The target is a bacterial YdhG-like domain-containing protein.

Target sequence: MNDTALQQVEDFINDIQSVNPEHAEIIKLVRDLFAEENEEIFQGIKYGGLAFFQNGALIGGIFPYKKHLSIEFSNGADFSDPSSDLEGKGKKRRHLKIFTAEDIDAKNALYFVKQAVDKRSDT

Starting binder: QNYNFSAKDIDPDEPPDSAEAQYQLKQYARALLARGKTREEVERALKRAVPGLEEEFLEEIMEDVLQ

Co-folded model of the target and the binder:
């Protein structure tokens, strides 16, 4: 993970903090979910949000909108989703709408992050 | 600063509910506004670029780009 990308992430979060502290808090919580699954996950700014990459591929991210944030999973259509929490009409992409920090747990975000992130340490 | 985007910059295979699609549609809308198009003209252009664009996503785009 290079220092320039990390600085861009911090600058992005600080900019959000200055206008919407609740969104900035949610972004940081979601970042922690991805990073705890793979400490070496690459993160950067793309499409106006915080994006995560593995093996050179975008696997997901957290994207702020006016009234909510979207946790997106690039291959979410392949995920197990027994409670039908994922939304989206794309061929592969799915998302969770997050209005408050409580929605992260209520919509099972960690359950889907674990499916998105490739954990190398278990082998 | 807005770049000159056109309808061809929109990926027709990308679903309109993804962050990439939303970002591209916002850039297109901003380019049209910079050319002096009205809100209504921009909305029609977005619907032509993505025929299945739901009203919820259209409103999100327009609220963002008009601020």
């Amino acid at each position: 993970m290079n220092d320039t990308a990390l600085q861009q992430v911090e600058d992005f979060i600080n900019d959000i903090q200055s206008v919407n502290p609740e969104h900035a808090e949610i972004i940081k919580l979601v970042r922690d979910l991805f990073a705890e699954e793979n400490e070496e996950i690459f993160q950067g700014i793309k499409y106006g949000g915080l994006a995560f990459f593995q093996n050179g591929a975008l696997i997901g991210g957290i994207f702020p909108y006016k009234k909510h944030l979207s946790i997106e999973f690039s291959n979410g259509a392949d995920f197990s989703d027994p409670s039908s929490d994922l939304e989206g009409k794309g061929k592969k992409r799915r998302h969770l709408k997050i209005f408050t920090a409580e929605d992260i747990d209520a919509k099972n975000a960690l359950y889907f992050v674990k499916q998105a992130v490739d954990k190398r340490s278990d082998t | 600063q807005n770049y000159n985007f056109s309808a061809k910059d929109i990926d027709p295979d990308e679903p309109p509910d993804s962050a990439e699609a939303q970002y591209q549609l916002k850039q297109y809308a901003r380019a049209l506004l910079a050319r002096g198009k009205t809100r209504e003209e921009v909305e029609r252009a977005l619907k032509r670029a993505v025929p299945g664009l739901e009203e919820e996503f259209l409103e999100e785009i327009m609220e963002d780009v008009l601020q």

All structures and binding effects here are computed rather than measured, and may be mistaken.

## Round 1

What follows from changing the binder's D to L at position 17, Y to M at 23, K to E at 26 and Q to Y at 67? D17 rests against target H95, Y23 meets target Y47, K26 grazes target Y65, and Q67 has no lasting partner.

The variant ranks far lower and cannot be placed reliably on the target. Losing the aromatic pairing with Y47 may contribute.

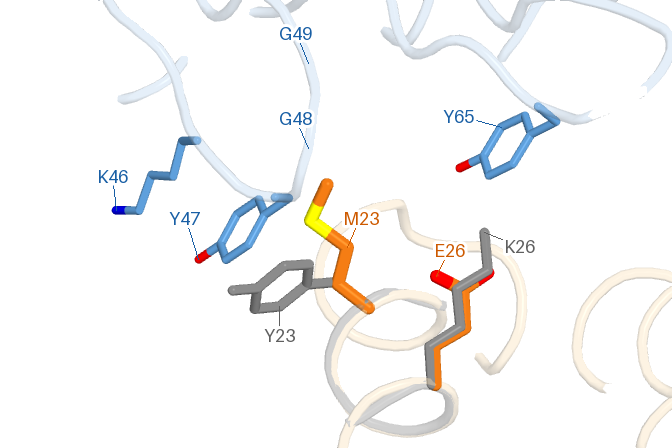
Y to M at 23 and K to E at 26, overlaid on the parent's pose near target Y47 and Y65, with old side chains gray, new ones orange and target residues blue. Only one of the repeated predictions is pictured each time, with dashes for its possible hydrogen bonds; a bond that most other predictions lack is treated as absent in the text.

## Round 2

How does the binder's loop take E to Q at position 14 and S to I at 18? E14 forms a salt bridge with target R93, while S18 brushes target E72 and R93.

Predicted binding is much weaker, with no dependable pose. Glutamine removes the charge facing R93, and isoleucine may crowd a polar spot.

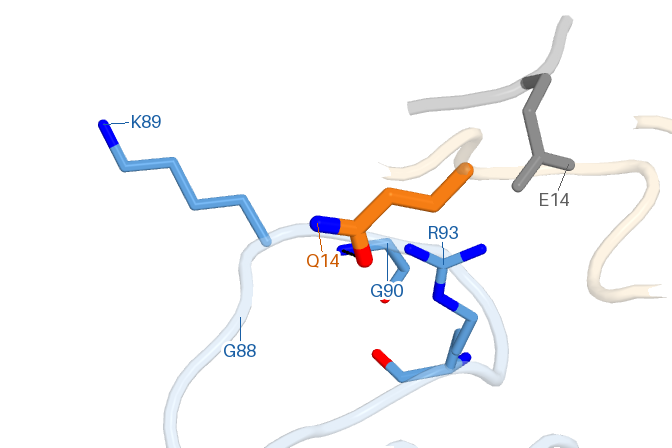
E to Q at 14, near target G90 and R93.

## Round 3

What about D to E at position 17 and E to D at 54? Binder D17 lies against target H95, and E54 makes no consistent contact.

The pair underperforms in silico. E17 keeps H95 and adds a hydrogen bond to the backbone of target K89, while D54 stays unengaged. These contacts do not explain the drop.

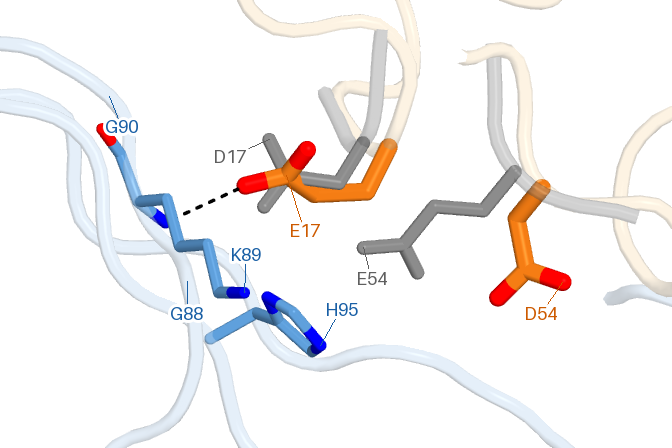
D to E at 17 and E to D at 54, with target K89 and H95.

## Round 4

What happens with A to P at position 19 and E to K at 63? Binder A19 sits against target Y47 and F63, with a backbone hydrogen bond to target E72. Binder E63 leans on target K66.

The design falls far below the parent sequence, and its placement becomes uncertain. Proline has no backbone NH to offer E72, and lysine may repel K66.

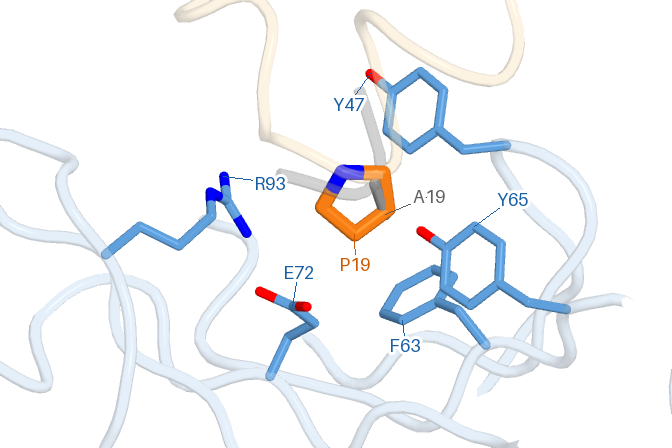
A to P at 19, among target Y47, F63 and E72.

## Round 5

How does the binder fare with S to H at position 18, Y to I at 23, E to D at 54 and E to L at 60? S18 skims target E72 and R93, Y23 touches target Y47, and E54 is unpartnered. E60 lies along target Y65 and hydrogen-bonds to the backbone of target K66.

It ranks much lower, without a settled binding mode. Leucine cannot make E60's hydrogen bond, which is one plausible cause among several.

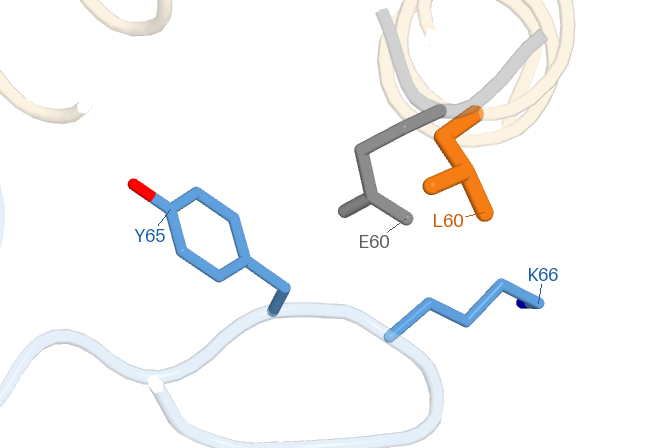
E to L at 60, overlaid on the parent's pose beside target Y65 and K66.

## Round 6

What comes of shortening two acids, E to D at position 20 and E to D at 63? Binder E20 contacts target Y47 and pairs with target R93, while binder E63 touches target K66.

The variant underperforms badly in silico and finds no clear pose. Both charges remain, so reach or aspartate's poorer fit in a helix may be responsible.

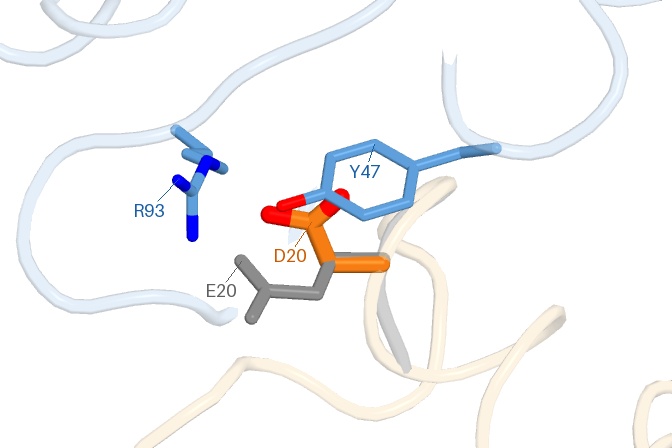
E to D at 20, overlaid on the parent's pose near target Y47 and R93.

## Round 7

And if A to S at position 19 accompanies E to D at 63? Binder A19 contacts target Y47, F63 and, through its backbone, E72. Binder E63 rests on target K66.

This design is predicted to bind more tightly and becomes the parent sequence. S19 keeps alanine's contacts and adds a hydrogen bond to E72, while D63 gains a salt bridge with K66. Either could account for the improvement. Since D63 is tolerated here, D20 becomes the likelier problem in round 6.

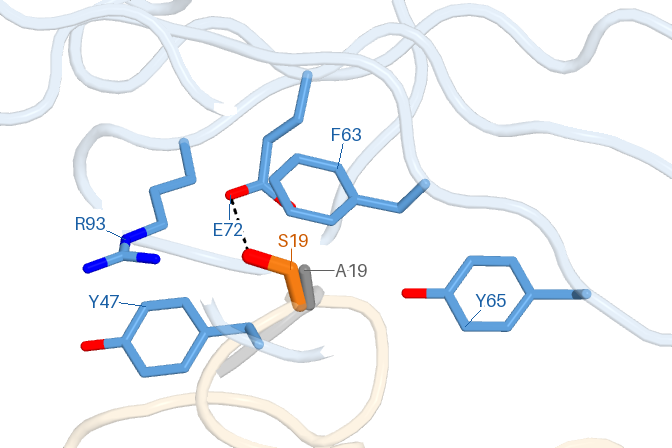
A to S at 19, with target Y47, F63 and E72.

## Round 8

What is the effect of Q to D at position 22 with E to D at 54? Binder Q22 lies against target Y65, and in this parent E54 forms a salt bridge with target K89.

The ranking drops steeply, and no trustworthy pose emerges. The shorter side chains may fall short of both partners.

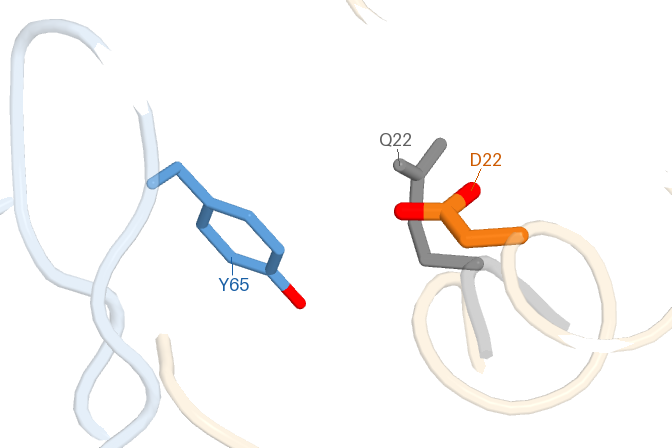
Q to D at 22, overlaid on the parent's pose next to target Y65.

## Round 9

Where do E to I at position 20, Q to R at 24, F to D at 57 and I to V at 61 lead? Binder E20 touches target Y47 and pairs with target R93. The others have no regular contact with the target.

The variant outperforms the parent sequence in silico, and all four replacements carry forward. I20 keeps Y47 but gives up the salt bridge, and binder D17 loosens from target H95. R24, D57 and V61 remain off the interface. Isoleucine may suit the tyrosine ring better, though the other replacements could help by altering the fold.

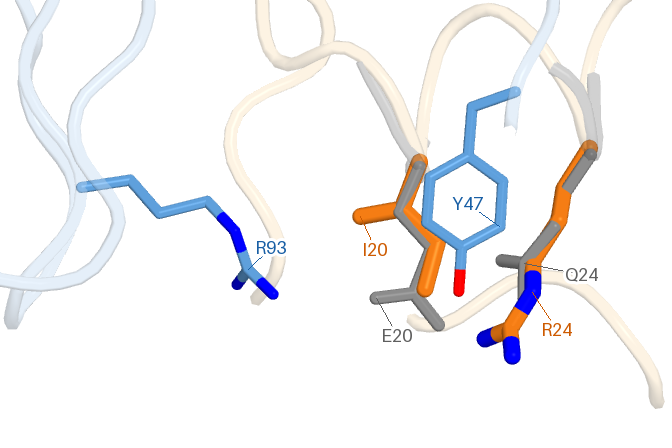
E to I at 20 and Q to R at 24, with target Y47 and R93.

## Round 10

How does the third helix respond to E to K at position 60 and D to Q at 63? Binder E60 meets target Y65 and the K66 backbone, and binder D63 pairs with K66's charge.

Modelled binding weakens greatly, leaving the pose unresolved. The likely reason is that an acidic patch facing a lysine has turned positive.

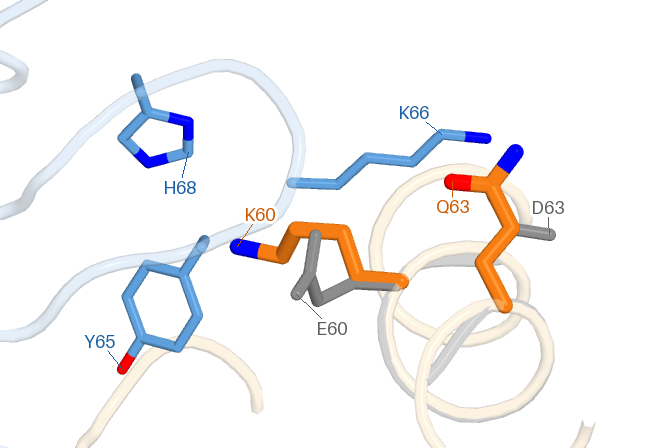
E to K at 60 and D to Q at 63, overlaid on the parent's pose near target Y65, K66 and H68.

## Round 11

What do E to D at position 14 and I to Q at 20 do? Binder E14 is salt-bridged to target R93, and I20 rests on target Y47.

Together they rank lower. D14 retains the salt bridge, and Q20 keeps Y47 while adding a hydrogen bond to R93. The contacts offer no clear cause, although glutamine may cover the ring less well than isoleucine.

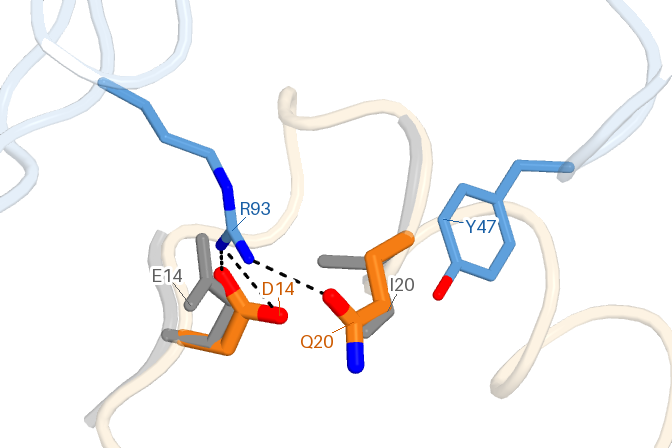
I to Q at 20 and E to D at 14, beside target Y47 and R93.

## Round 12

What results from S to A at position 18, I to L at 20, E to K at 54 and E to L at 60? On the target, S18 lightly meets Y65, E72 and R93, I20 touches Y47, E54 pairs with K89, and E60 engages Y65 and K66.

The design is predicted to bind far more weakly, in no definite orientation. Losing two acids near target lysines is a plausible cause, so this says little about leucine at 20.

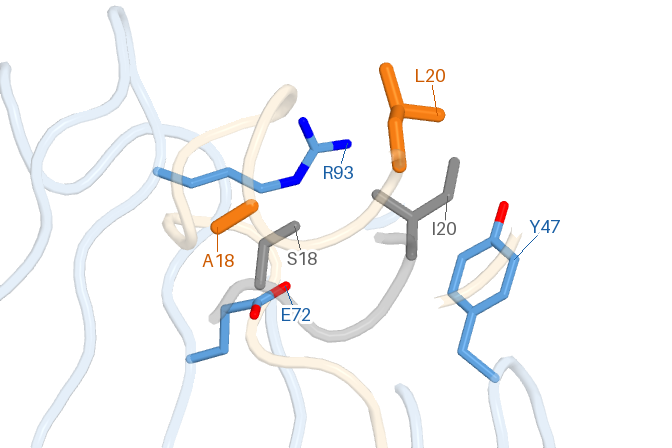
I to L at 20 and S to A at 18, overlaid on the parent's pose near target Y47, E72 and R93.

## Round 13

How do P to S at position 15 and D to N at 17 affect the loop? Binder P15 nestles against target G90, and D17 only grazes target Y65 and H95.

They underperform by a wide margin in silico, with no credible placement. Serine may loosen the loop, and asparagine removes a negative charge near a basic stretch of the target.

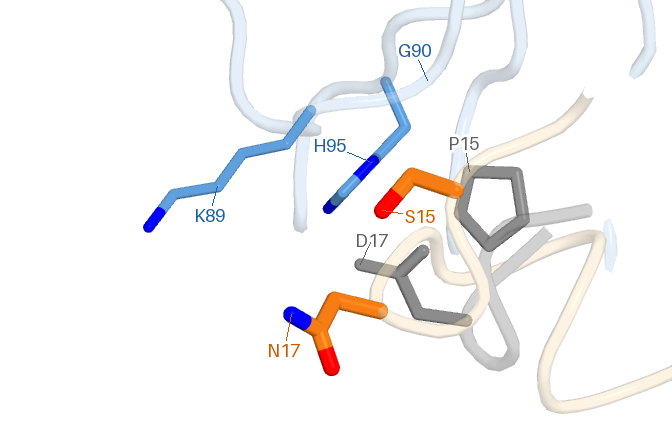
P to S at 15 and D to N at 17, with target K89, G90 and H95.

## Round 14

What about S to P at position 19 and Q to T at 22? Binder S19 touches target F63 and hydrogen-bonds to target E72 through backbone and side chain. Q22 contacts target Y65.

The variant ranks far lower and cannot be positioned with confidence. As in round 4, proline cannot donate a hydrogen bond to E72, and threonine may also fit Y65 poorly.

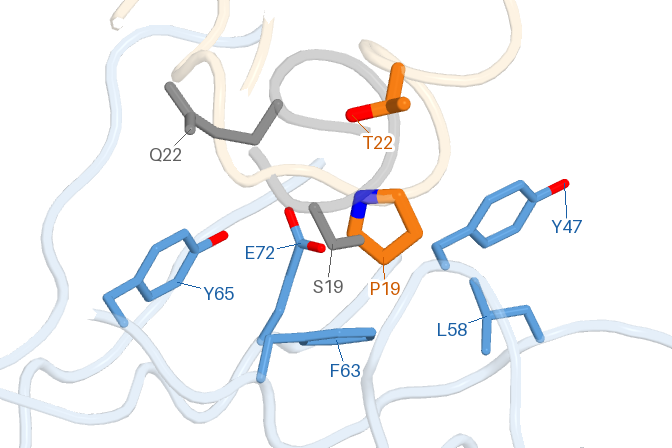
S to P at 19 and Q to T at 22, near target F63, Y65 and E72.

## Round 15

What changes with I to K at position 20 and D to N at 63? Binder I20 lies on target Y47, and D63 forms a salt bridge with target K66.

Computed binding is much weaker. K20 still reaches Y47, but N63 loses hold of K66. Asparagine closely resembles aspartate in shape, suggesting that charge matters there, though K20 could also be repelled by target R93.

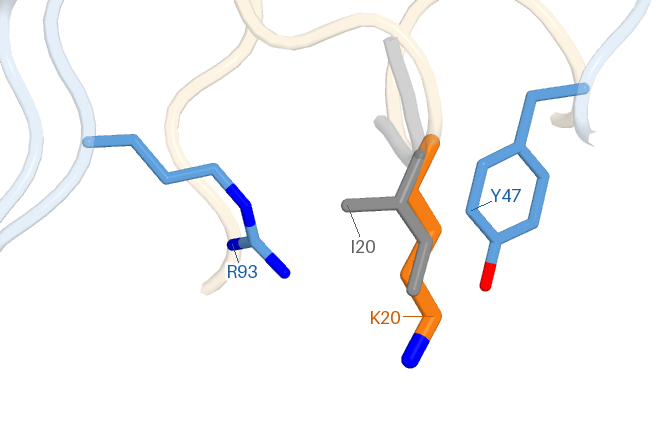
I to K at 20, beside target Y47 and R93.

## Round 16

How does S to D at position 19 fare with E to L at 60? Binder S19 engages target F63 and E72, while E60 engages target Y65 and the K66 backbone.

The pair falls well below the parent sequence, with no reliable pose. Aspartate probably repels E72, and leucine again removes the hydrogen-bonding group at 60.

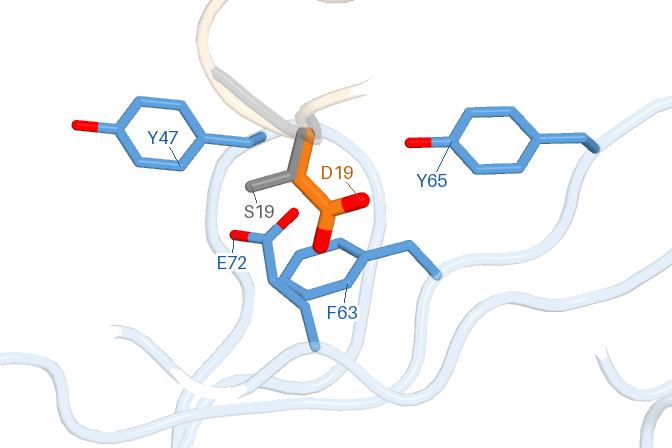
S to D at 19, overlaid on the parent's pose near target F63 and E72.

## Round 17

What follows from E to R at position 14, P to L at 15, E to D at 54 and E to A at 60? These binder residues meet target R93, G90, K89 and the Y65–K66 pair, respectively.

The variant underperforms severely in silico, and its orientation is uncertain. Arginine facing R93 is a likely liability, but any of these replacements could contribute.

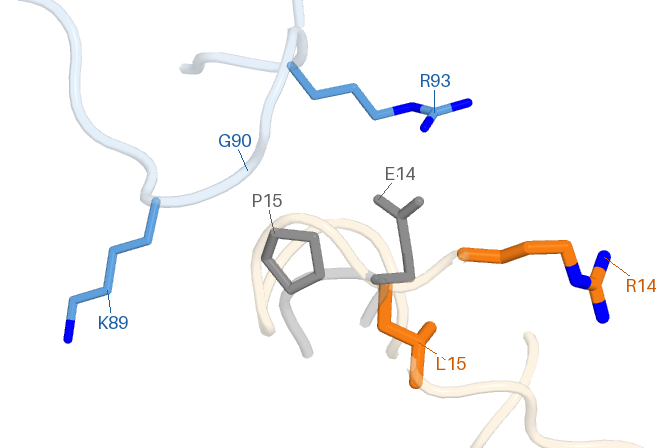
E to R at 14 and P to L at 15, overlaid on the parent's pose near target K89, G90 and R93.

## Round 18

What happens with P to D at position 15 and Q to F at 22? Binder P15 sits against target G90, and Q22 against target Y65.

Predicted binding weakens sharply, and no convincing pose remains. Even an acid may be unable to replace proline's shape, or phenylalanine may be too bulky beside Y65.

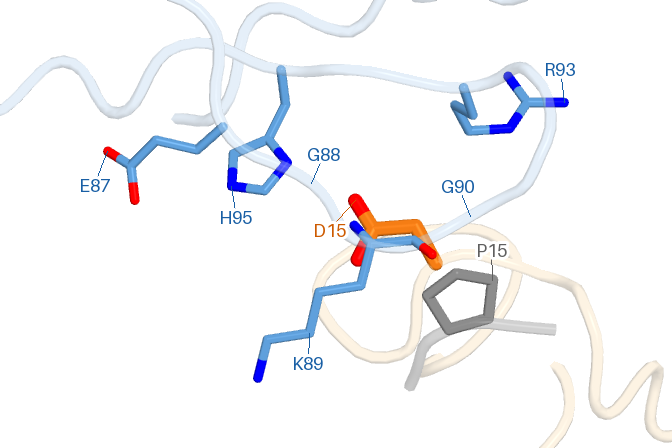
P to D at 15, near target K89, G90 and R93.

## Round 19

What do A to G at position 21 and R to Q at 48 bring? Both lie in binder helices, and neither touches the target consistently.

The variant ranks higher and becomes the parent sequence. The new residues also stay off the target. Elsewhere, binder D13 now rests against target K91, their backbones joined by a hydrogen bond, and binder D17 hydrogen-bonds to the backbone of target K89. The effect seems indirect, perhaps through a repositioned loop or reduced positive charge.

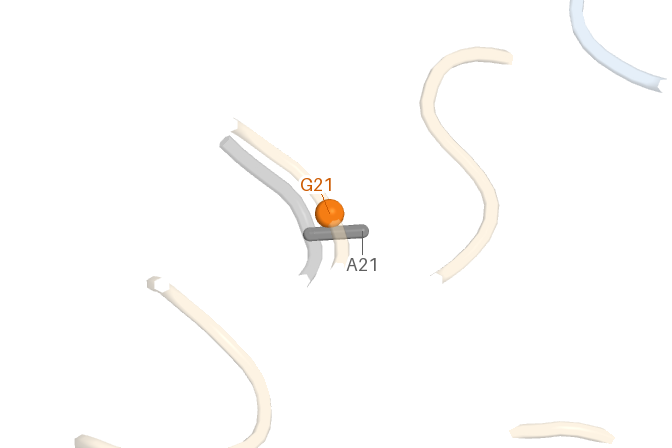
A to G at 21, with no target residue close enough to be drawn.

## What the predictions favor

The best design overall carries the replacements from rounds 7, 9 and 19. It ranks far higher than the starting binder, and its interface is predicted with confidence.

Final binder: QNYNFSAKDIDPDEPPDSSIGQYRLKQYARALLARGKTREEVERALKQAVPGLEEEDLEEVMDDVLQ

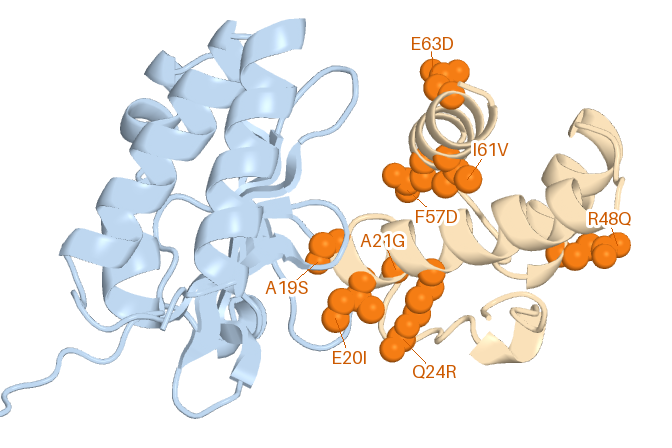
The final complex, with the target pale blue, the binder pale orange and side chains that differ from the start as orange spheres.

Because replacements always come in groups, each position's preference is an inference. In the binder's first helix, the predictions favor a small residue at 19 that can hydrogen-bond to target E72 beside F63, as serine does. They favor I20 and Y23 against target Y47, and Q22 against target Y65.

Around this aromatic patch, they favor acids facing the target's basic residues: binder E14 with R93, E54 with K89, E56 with K97, and D63 with K66. Binder E60 adds contact with target Y65 and the K66 backbone. In the binder's loop, D13, P15 and D17 follow target K89 to K91, while the small S18 fits against target R93.

The predictions argue against proline or aspartate at binder position 19, replacing P15, Q22, Y23 or E60, and neutralizing or reversing the charge at 14 or 63.